Target, a DUF503 domain-containing protein from the Terrabacteria group: MVETTVRAIVGLLSVDLFISDALTLKDRRRVVKSLLDRLANRHNVAVADLGPDRANQATLAVTTVANEESHVHRVLDAALRLIKSEPRAVCESSSIEII

Starting design, an 81-residue minibinder: SSEEEERTNQLAAEGVALAGEAAIKYLRFRREGPDKDEVREVIERLERKLEELRRLPPDNENVQFAIQALERMIRALEKLL

Structure prediction before any mutation:
Amino acid sequence: MVETTVRAIVGLLSVDLFISDALTLKDRRRVVKSLLDRLANRHNVAVADLGPDRANQATLAVTTVANEESHVHRVLDAALRLIKSEPRAVCESSSIEII
Amino acid sequence: SSEEEERTNQLAAEGVALAGEAAIKYLRFRREGPDKDEVREVIERLERKLEELRRLPPDNENVQFAIQALERMIRALEKLL
């Protein structure tokens, strides 16, 4: 095996949200789009709405690729803080995974 | 040339973006139960990008980084098969 000086580390954040005042899928989409737009303004992340198609639930994915595990954690922790700052949603669970 | 280096760095950046997209699909597969044909399709996309990147200057660190990211995602996706 050839040792390389370049590292690529993939980080995955998954966040389960309860959107407490959402009565319709339109209400859900408004909250989720706002979060995804704010997350996407950060460089080096990919973001997605993983569903489900139910008014008061959402799972968001945030991924980043970096050359150090500490950088991955900084980026994903910042993304989680941004998500937790959203008053229209409650974070029910979250997980960070390194690949 | 500067134009060649910029193009190389852009292609590497596209590889990194594809690795990020693959990571999202990996999470979807784990949540919804993987369809093995869909998993293979994603792997094939990553392999095609790898072939493209391997034609670029191998000492470019952005290329090396992109190749590593794609290889990690292929290994993770293969575990779903």

The site lies mostly on the target's strands, where Val10, Leu12, Ala46, Thr63, Val65 and Ile99 form a largely nonpolar surface. It also takes in a stretch from Val6 to Ala8, a patch around Leu50, and the acidic Asp16 and Glu97. The binder meets this site with helices 1 and 3.

All structures and effects on binding described here are computed, with none measured in an experiment. Each variant makes one swap in the reference, meaning the best design so far, and is compared with it.

## Variant 1: position 61

Does swapping binder glutamate 61 to glutamine give a variant that outperforms the starting design at binding?

Result: No, they are predicted to perform alike. On helix 3, Glu61 rests against target Val6, which Gln61 only grazes. Neither that contact nor the negative charge seems to matter much. The starting design remains the reference.

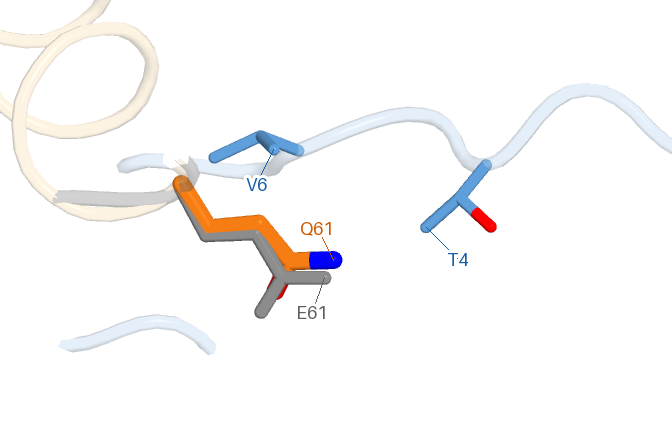
Glutamate 61 (gray) to glutamine (orange), with target Thr4 and Val6 in blue. Throughout, dashed lines are the polar contacts of just the one model drawn; only those that persist from model to model count as bonds in the text.

## Variant 2: position 20

What does swapping binder glycine 20 to methionine do to the interaction with the target?

Result: It tightens the predicted interaction. Gly20, on helix 1, offers only a backbone hydrogen bond to target Thr63. Met20 lacks that bond here but lies against target Val45, Ala46, Thr63, Thr64 and Val65. Its flexible, nonpolar side chain probably fills space that glycine leaves empty over the strands. This variant becomes the reference.

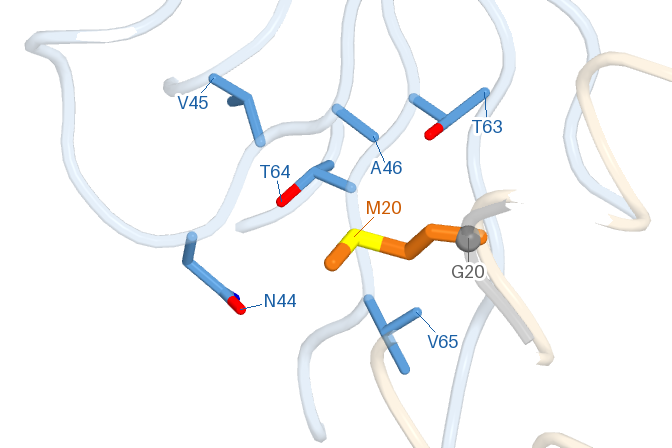
Glycine 20 to methionine, with target Val45, Ala46, Thr63, Thr64 and Val65.

## Variant 3: position 65

Would swapping binder phenylalanine 65 to asparagine be a gain or a loss for binding?

Result: A predicted loss. From helix 3, Phe65 spreads across target Val6, Arg7, Ala8, Val65, Ala66 and Asn67, whereas Asn65 just brushes Val6 and Ala8. Binder Gln68 gains contact with target Ala8, while binder Glu61 loses target Val6. A small polar amide appears to be a poor substitute for the ring's broad nonpolar cover, and Phe65 stays.

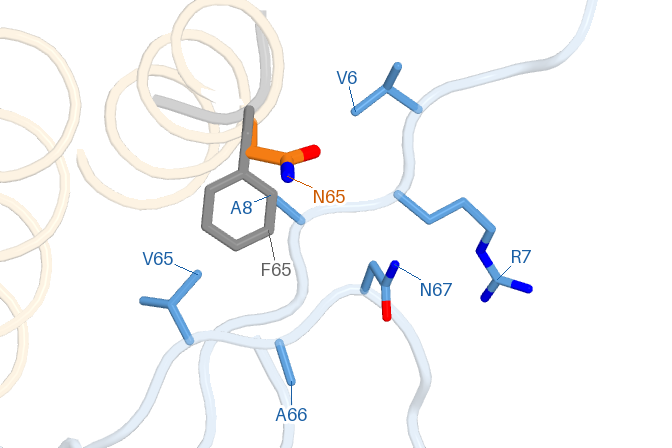
Phenylalanine 65 to asparagine, with target Val6, Ala8, Val65 and Asn67.

## Variant 4: position 72

Does the variant with binder arginine 72 changed to methionine outperform the reference?

Result: No, their computed binding is similar. Arg72, on helix 3, lies against target Ala8 and Ile99 and hydrogen-bonds to their backbones. Met72 gives up those bonds and makes nonpolar contact with target Val10 and Ile99, which may compensate. Target Val6 also loses its contact with binder Glu61 and its backbone hydrogen bond from binder Gln68. The swap is not kept.

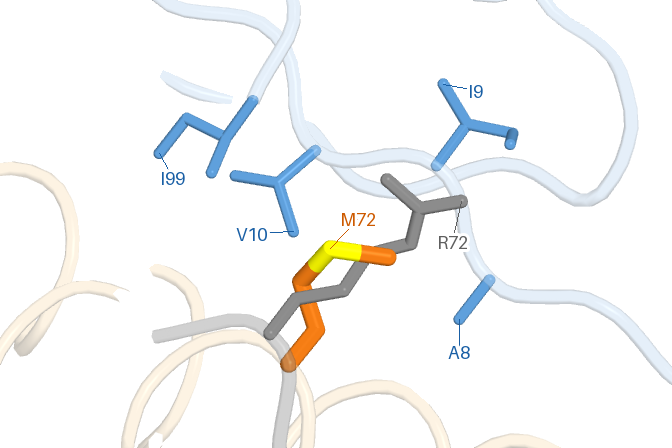
Arginine 72 to methionine, with target Ala8, Val10 and Ile99.

## Variant 5: position 31

How does swapping binder arginine 31 to glutamate affect the interaction?

Result: It loosens the modelled interaction. Arg31 reaches from helix 1 to target Leu50 and Thr59, forming a hydrogen bond with the threonine. Glu31 makes only glancing contact with these residues and target Ser14. It also brings negative charge near target Asp16, which forms a salt bridge with Arg31 in the starting design, though not in this reference. Lost contacts and repulsion may both contribute. Arg31 stays.

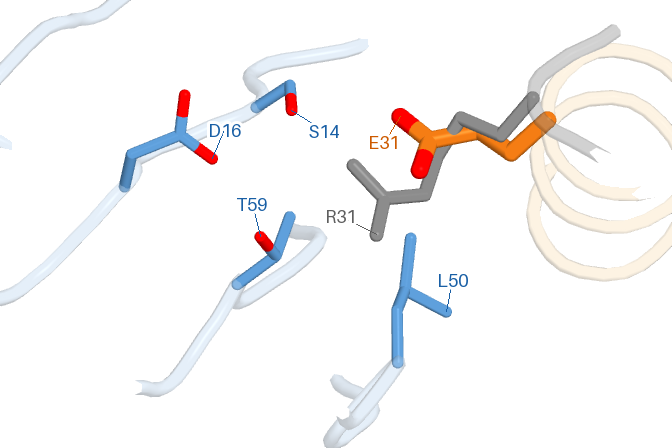
Arginine 31 to glutamate, with target Ser14, Asp16, Leu50 and Thr59.

## Variant 6: position 69

Is swapping binder alanine 69 to glycine a gain or a loss for binding?

Result: Neither one, by prediction. Ala69, on helix 3, only skims target Ala8, Val10 and Val65, and Gly69 remains faintly in touch with the first two. Glycine generally suits a helix less well, but the missing methyl group seems to contribute little to this interface. The reference keeps Ala69.

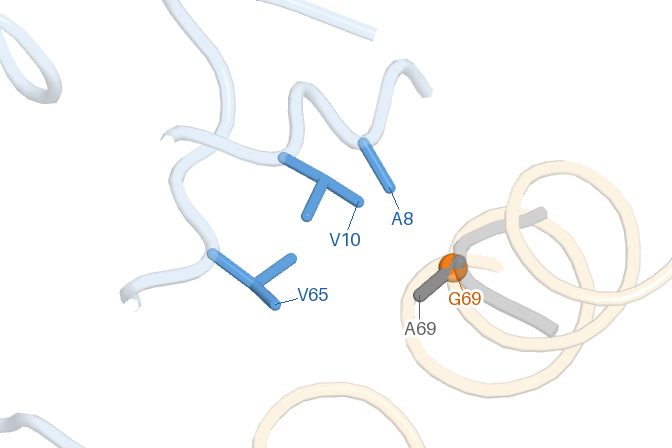
Alanine 69 to glycine, with target Ala8, Val10 and Val65.

## Variant 7: position 65

Does swapping binder phenylalanine 65 to leucine produce a better binder than the reference?

Result: No, the two are expected to bind about equally. Leu65 still meets target Val6, Ala8, Val65 and Asn67, giving up the ring's contacts with Arg7 and Ala66. Set beside the asparagine variant, this suggests that the position needs nonpolar bulk but can do without an aromatic ring. Phe65 is retained.

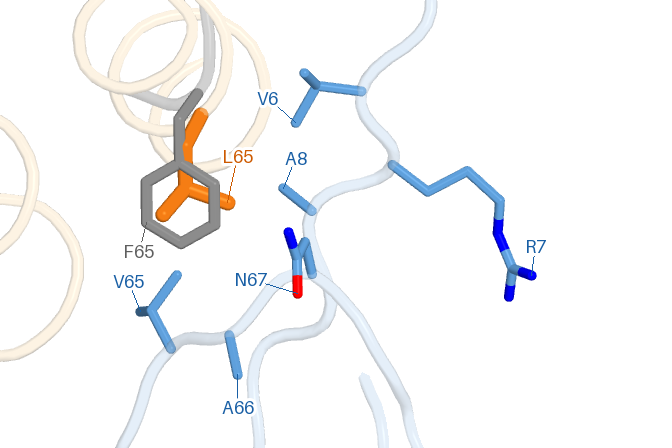
Phenylalanine 65 to leucine, with target Val6, Arg7, Ala8, Val65, Ala66 and Asn67.

## Variant 8: position 23

What happens to the interaction on swapping binder alanine 23 to valine?

Result: It is predicted to loosen. Ala23, on helix 1, sits against target Thr63, and Val23 adds target Leu12 and Ile99. Other contacts disappear, however: binder Val16 with target Val65, binder Met20 with target Thr64, and binder Met73 with target Val10. The branched side chain may act as a wedge, touching more locally while lifting its neighbours away. Ala23 stays.

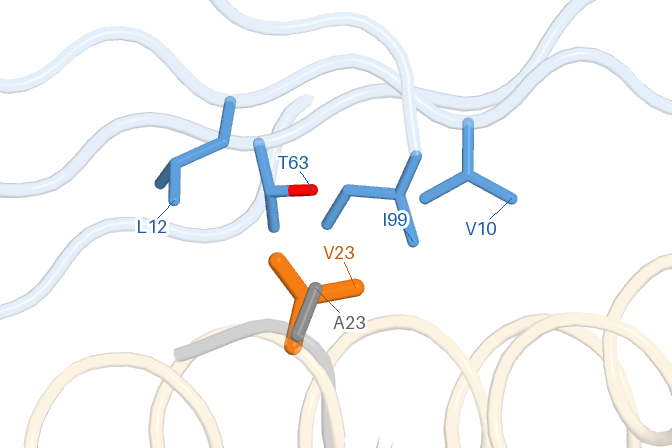
Alanine 23 to valine, with target Val10, Leu12, Thr63 and Ile99.

## Variant 9: position 28

Would binding gain or lose from swapping binder arginine 28 to serine?

Result: Neither, as computed. On helix 1, Arg28 donates a hydrogen bond to the backbone of target Asp49 and leans on target Leu50. Ser28 loses the bond and scarcely reaches Leu50, and binder Glu61 parts from target Val6. These contacts appear dispensable. The reference is unchanged.

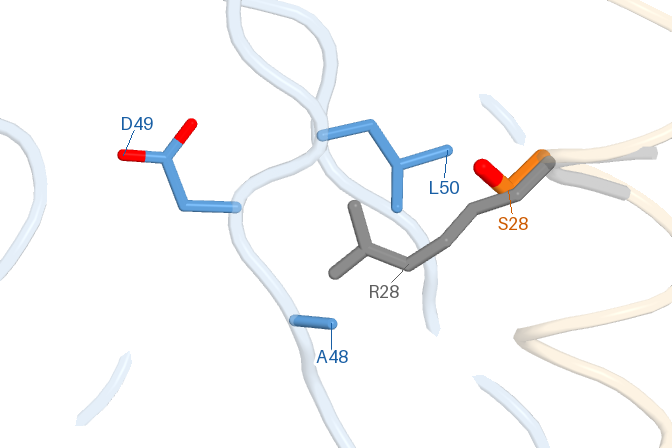
Arginine 28 to serine, with target Ala48, Asp49 and Leu50.

## Variant 10: position 28

Does the variant with binder arginine 28 changed to lysine outperform the reference?

Result: No, they perform alike in the prediction. Lys28 keeps the positive charge and the contact with target Leu50, but not the hydrogen bond to target Asp49. Binder Gln68 also loses its bond to the backbone of target Ala8. Since serine is tolerated too, length and charge seem to count for little here. The swap is set aside.

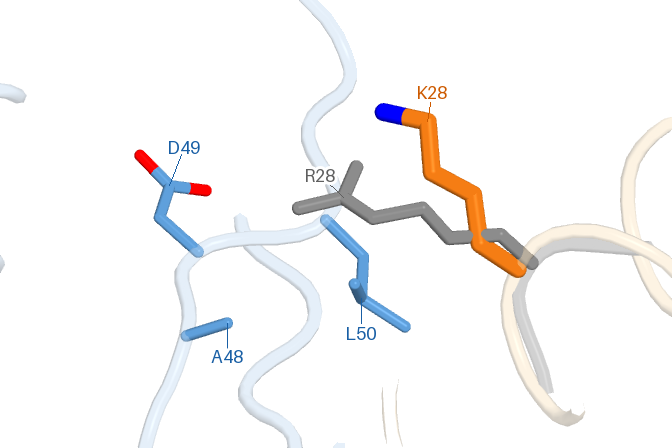
Arginine 28 to lysine, with target Ala48, Asp49 and Leu50.

## Variant 11: position 28

What does swapping binder arginine 28 to threonine do to the interaction?

Result: Nothing notable; the modelled interaction holds. Thr28 lacks the bond to target Asp49 and only grazes target Leu50, while binder Leu27 loses contact with target Leu12. Serine, lysine and threonine together suggest that a visible hydrogen bond need not be an important one. Arg28 remains.

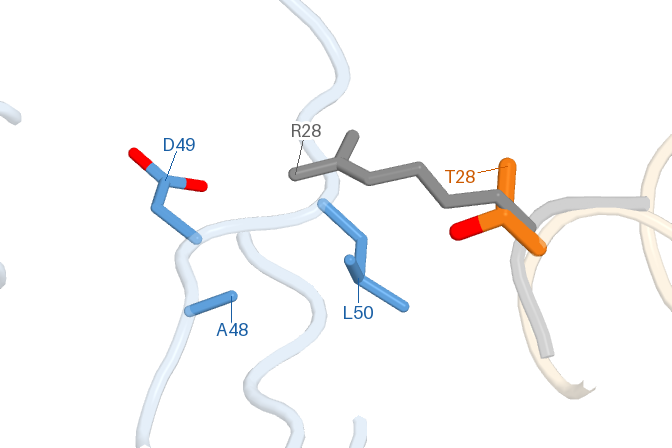
Arginine 28 to threonine, with target Ala48, Asp49 and Leu50.

## Variant 12: position 20

Would swapping binder methionine 20 to tryptophan be a gain or a loss for binding?

Result: A large predicted loss. Trp20 covers much the same patch as Met20, gaining target Asn44 and losing target Thr63, while binder Val16 separates from target Val65. These modest changes do not explain so large a drop. Possibly the big, rigid ring system keeps helix 1 from seating closely on the strands. Met20 stays.

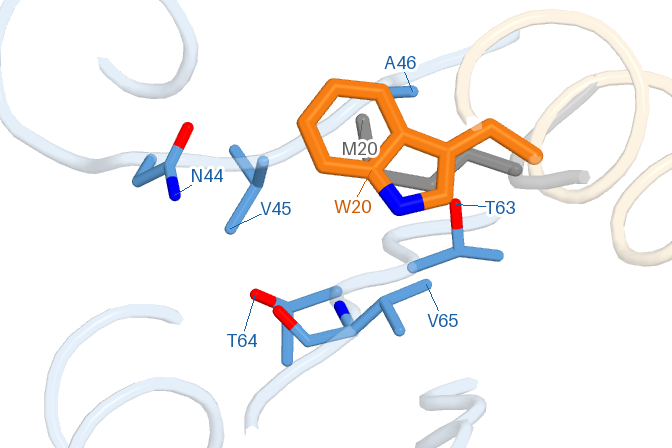
Methionine 20 to tryptophan, with target Asn44, Val45, Thr63 and Val65.

## Variant 13: position 72

Does swapping binder arginine 72 to lysine give a variant that outperforms the reference?

Result: Yes, it is predicted to bind better. Like arginine, Lys72 rests against target Ala8 and Ile99 and hydrogen-bonds to both backbones. Elsewhere, binder Ile24 gains contact with target Ala61, binder Met20 eases off target Thr63, and binder Tyr26 leaves target Ile99. The interface may settle a little differently, but the contacts give no clear reason for the gain. This variant, carrying Met20 and Lys72, becomes the reference.

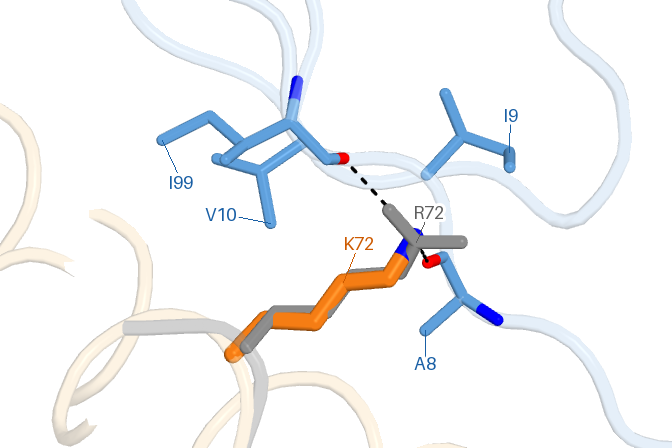
Arginine 72 to lysine, with target Ala8, Val10 and Ile99.

## Variant 14: position 20

How does swapping binder methionine 20 to phenylalanine change the interaction?

Result: It loosens the computed interaction. In the new reference, Met20 meets target Asn44, Val45, Thr64 and Val65, with a backbone hydrogen bond to Thr63. Phe20 keeps all of these and also presses against target Ala46 and Thr63, but binder Val16 loses target Val65 and binder Ala23 loses target Leu12. As with tryptophan, a rigid ring may crowd this spot. Met20 is retained.

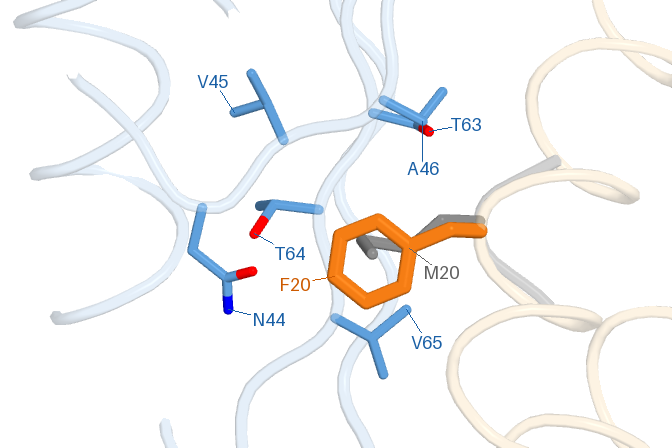
Methionine 20 to phenylalanine, with target Asn44, Ala46, Thr63 and Val65.

## Variant 15: position 32

Is swapping binder glutamate 32 to tyrosine a gain or a loss for binding?

Result: Neither one is predicted. Glu32, on helix 1, hardly reaches target Leu50, whereas Tyr32 lies against it and hydrogen-bonds to its backbone. Meanwhile binder Arg28 loses its bond to target Asp49, and binder Arg31 loses contact with target Leu50. The new contacts may simply replace those of the neighbours. Glu32 stays.

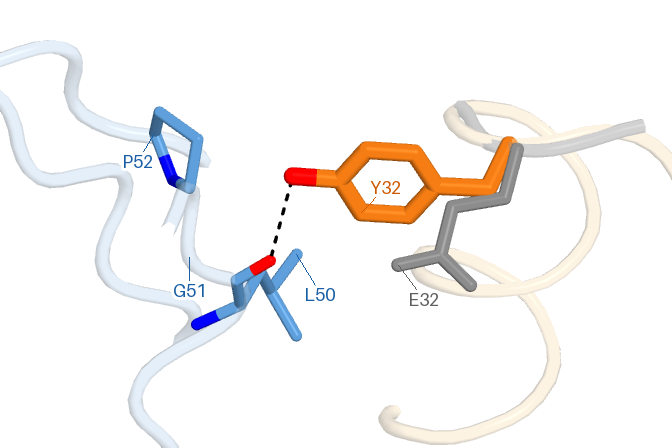
Glutamate 32 to tyrosine, with target Leu50, Gly51 and Pro52.

## Variant 16: position 20

Does the variant with binder methionine 20 changed to leucine outperform the reference?

Result: No, their predicted binding is much the same. Leu20 preserves the contacts with target Asn44, Val45, Thr64 and Val65 and the backbone bond to Thr63, against which it also rests. Binder Val16 again loses target Val65, so that loss alone is unlikely to explain the aromatic variants. A medium-sized nonpolar side chain seems to be what fits. The reference keeps Met20.

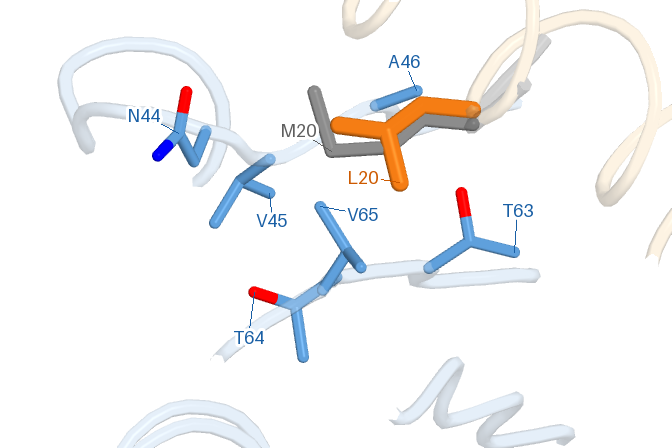
Methionine 20 to leucine, with target Asn44, Val45, Thr63, Thr64 and Val65.

## What the target wants

The best design overall combines glycine 20 to methionine with arginine 72 to lysine. It is predicted to bind better than the starting design, and its interface is modelled with confidence.

Final design: SSEEEERTNQLAAEGVALAMEAAIKYLRFRREGPDKDEVREVIERLERKLEELRRLPPDNENVQFAIQALEKMIRALEKLL

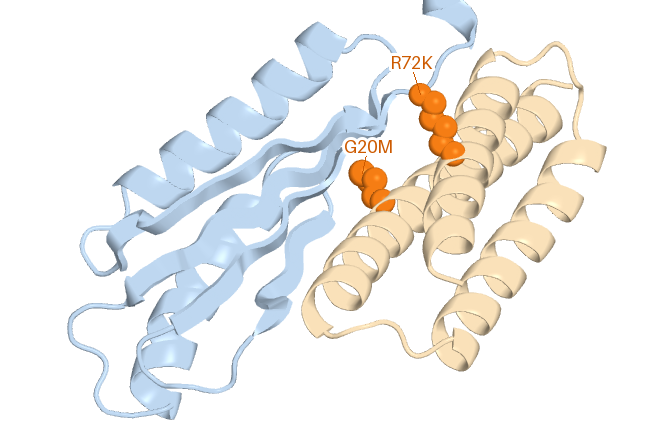
The final complex, with the target pale blue, the binder pale orange, and the changed side chains, Met20 and Lys72, as orange spheres.

On binder helix 1, the predictions favor a close fit to the strands. That means methionine or leucine at position 20, over target Val45, Thr64 and Val65, and a small alanine at 23, beside target Leu12 and Thr63. They favor arginine over glutamate at 31, where the final design hydrogen-bonds to target Thr59 and forms a salt bridge with target Asp16.

On helix 3, they favor a sizeable nonpolar residue at 65, either phenylalanine or leucine, against target Ala8, Val65 and Asn67. At 72, lysine bridging the backbones of target Ala8 and Ile99 fares best of the residues tried. Binder positions 28, 32, 61 and 69 tolerate the swaps tested without gaining from them.

The choices to avoid, by these predictions, are glycine or an aromatic ring at 20 (tryptophan above all), valine at 23, glutamate at 31 and a small polar residue such as asparagine at 65.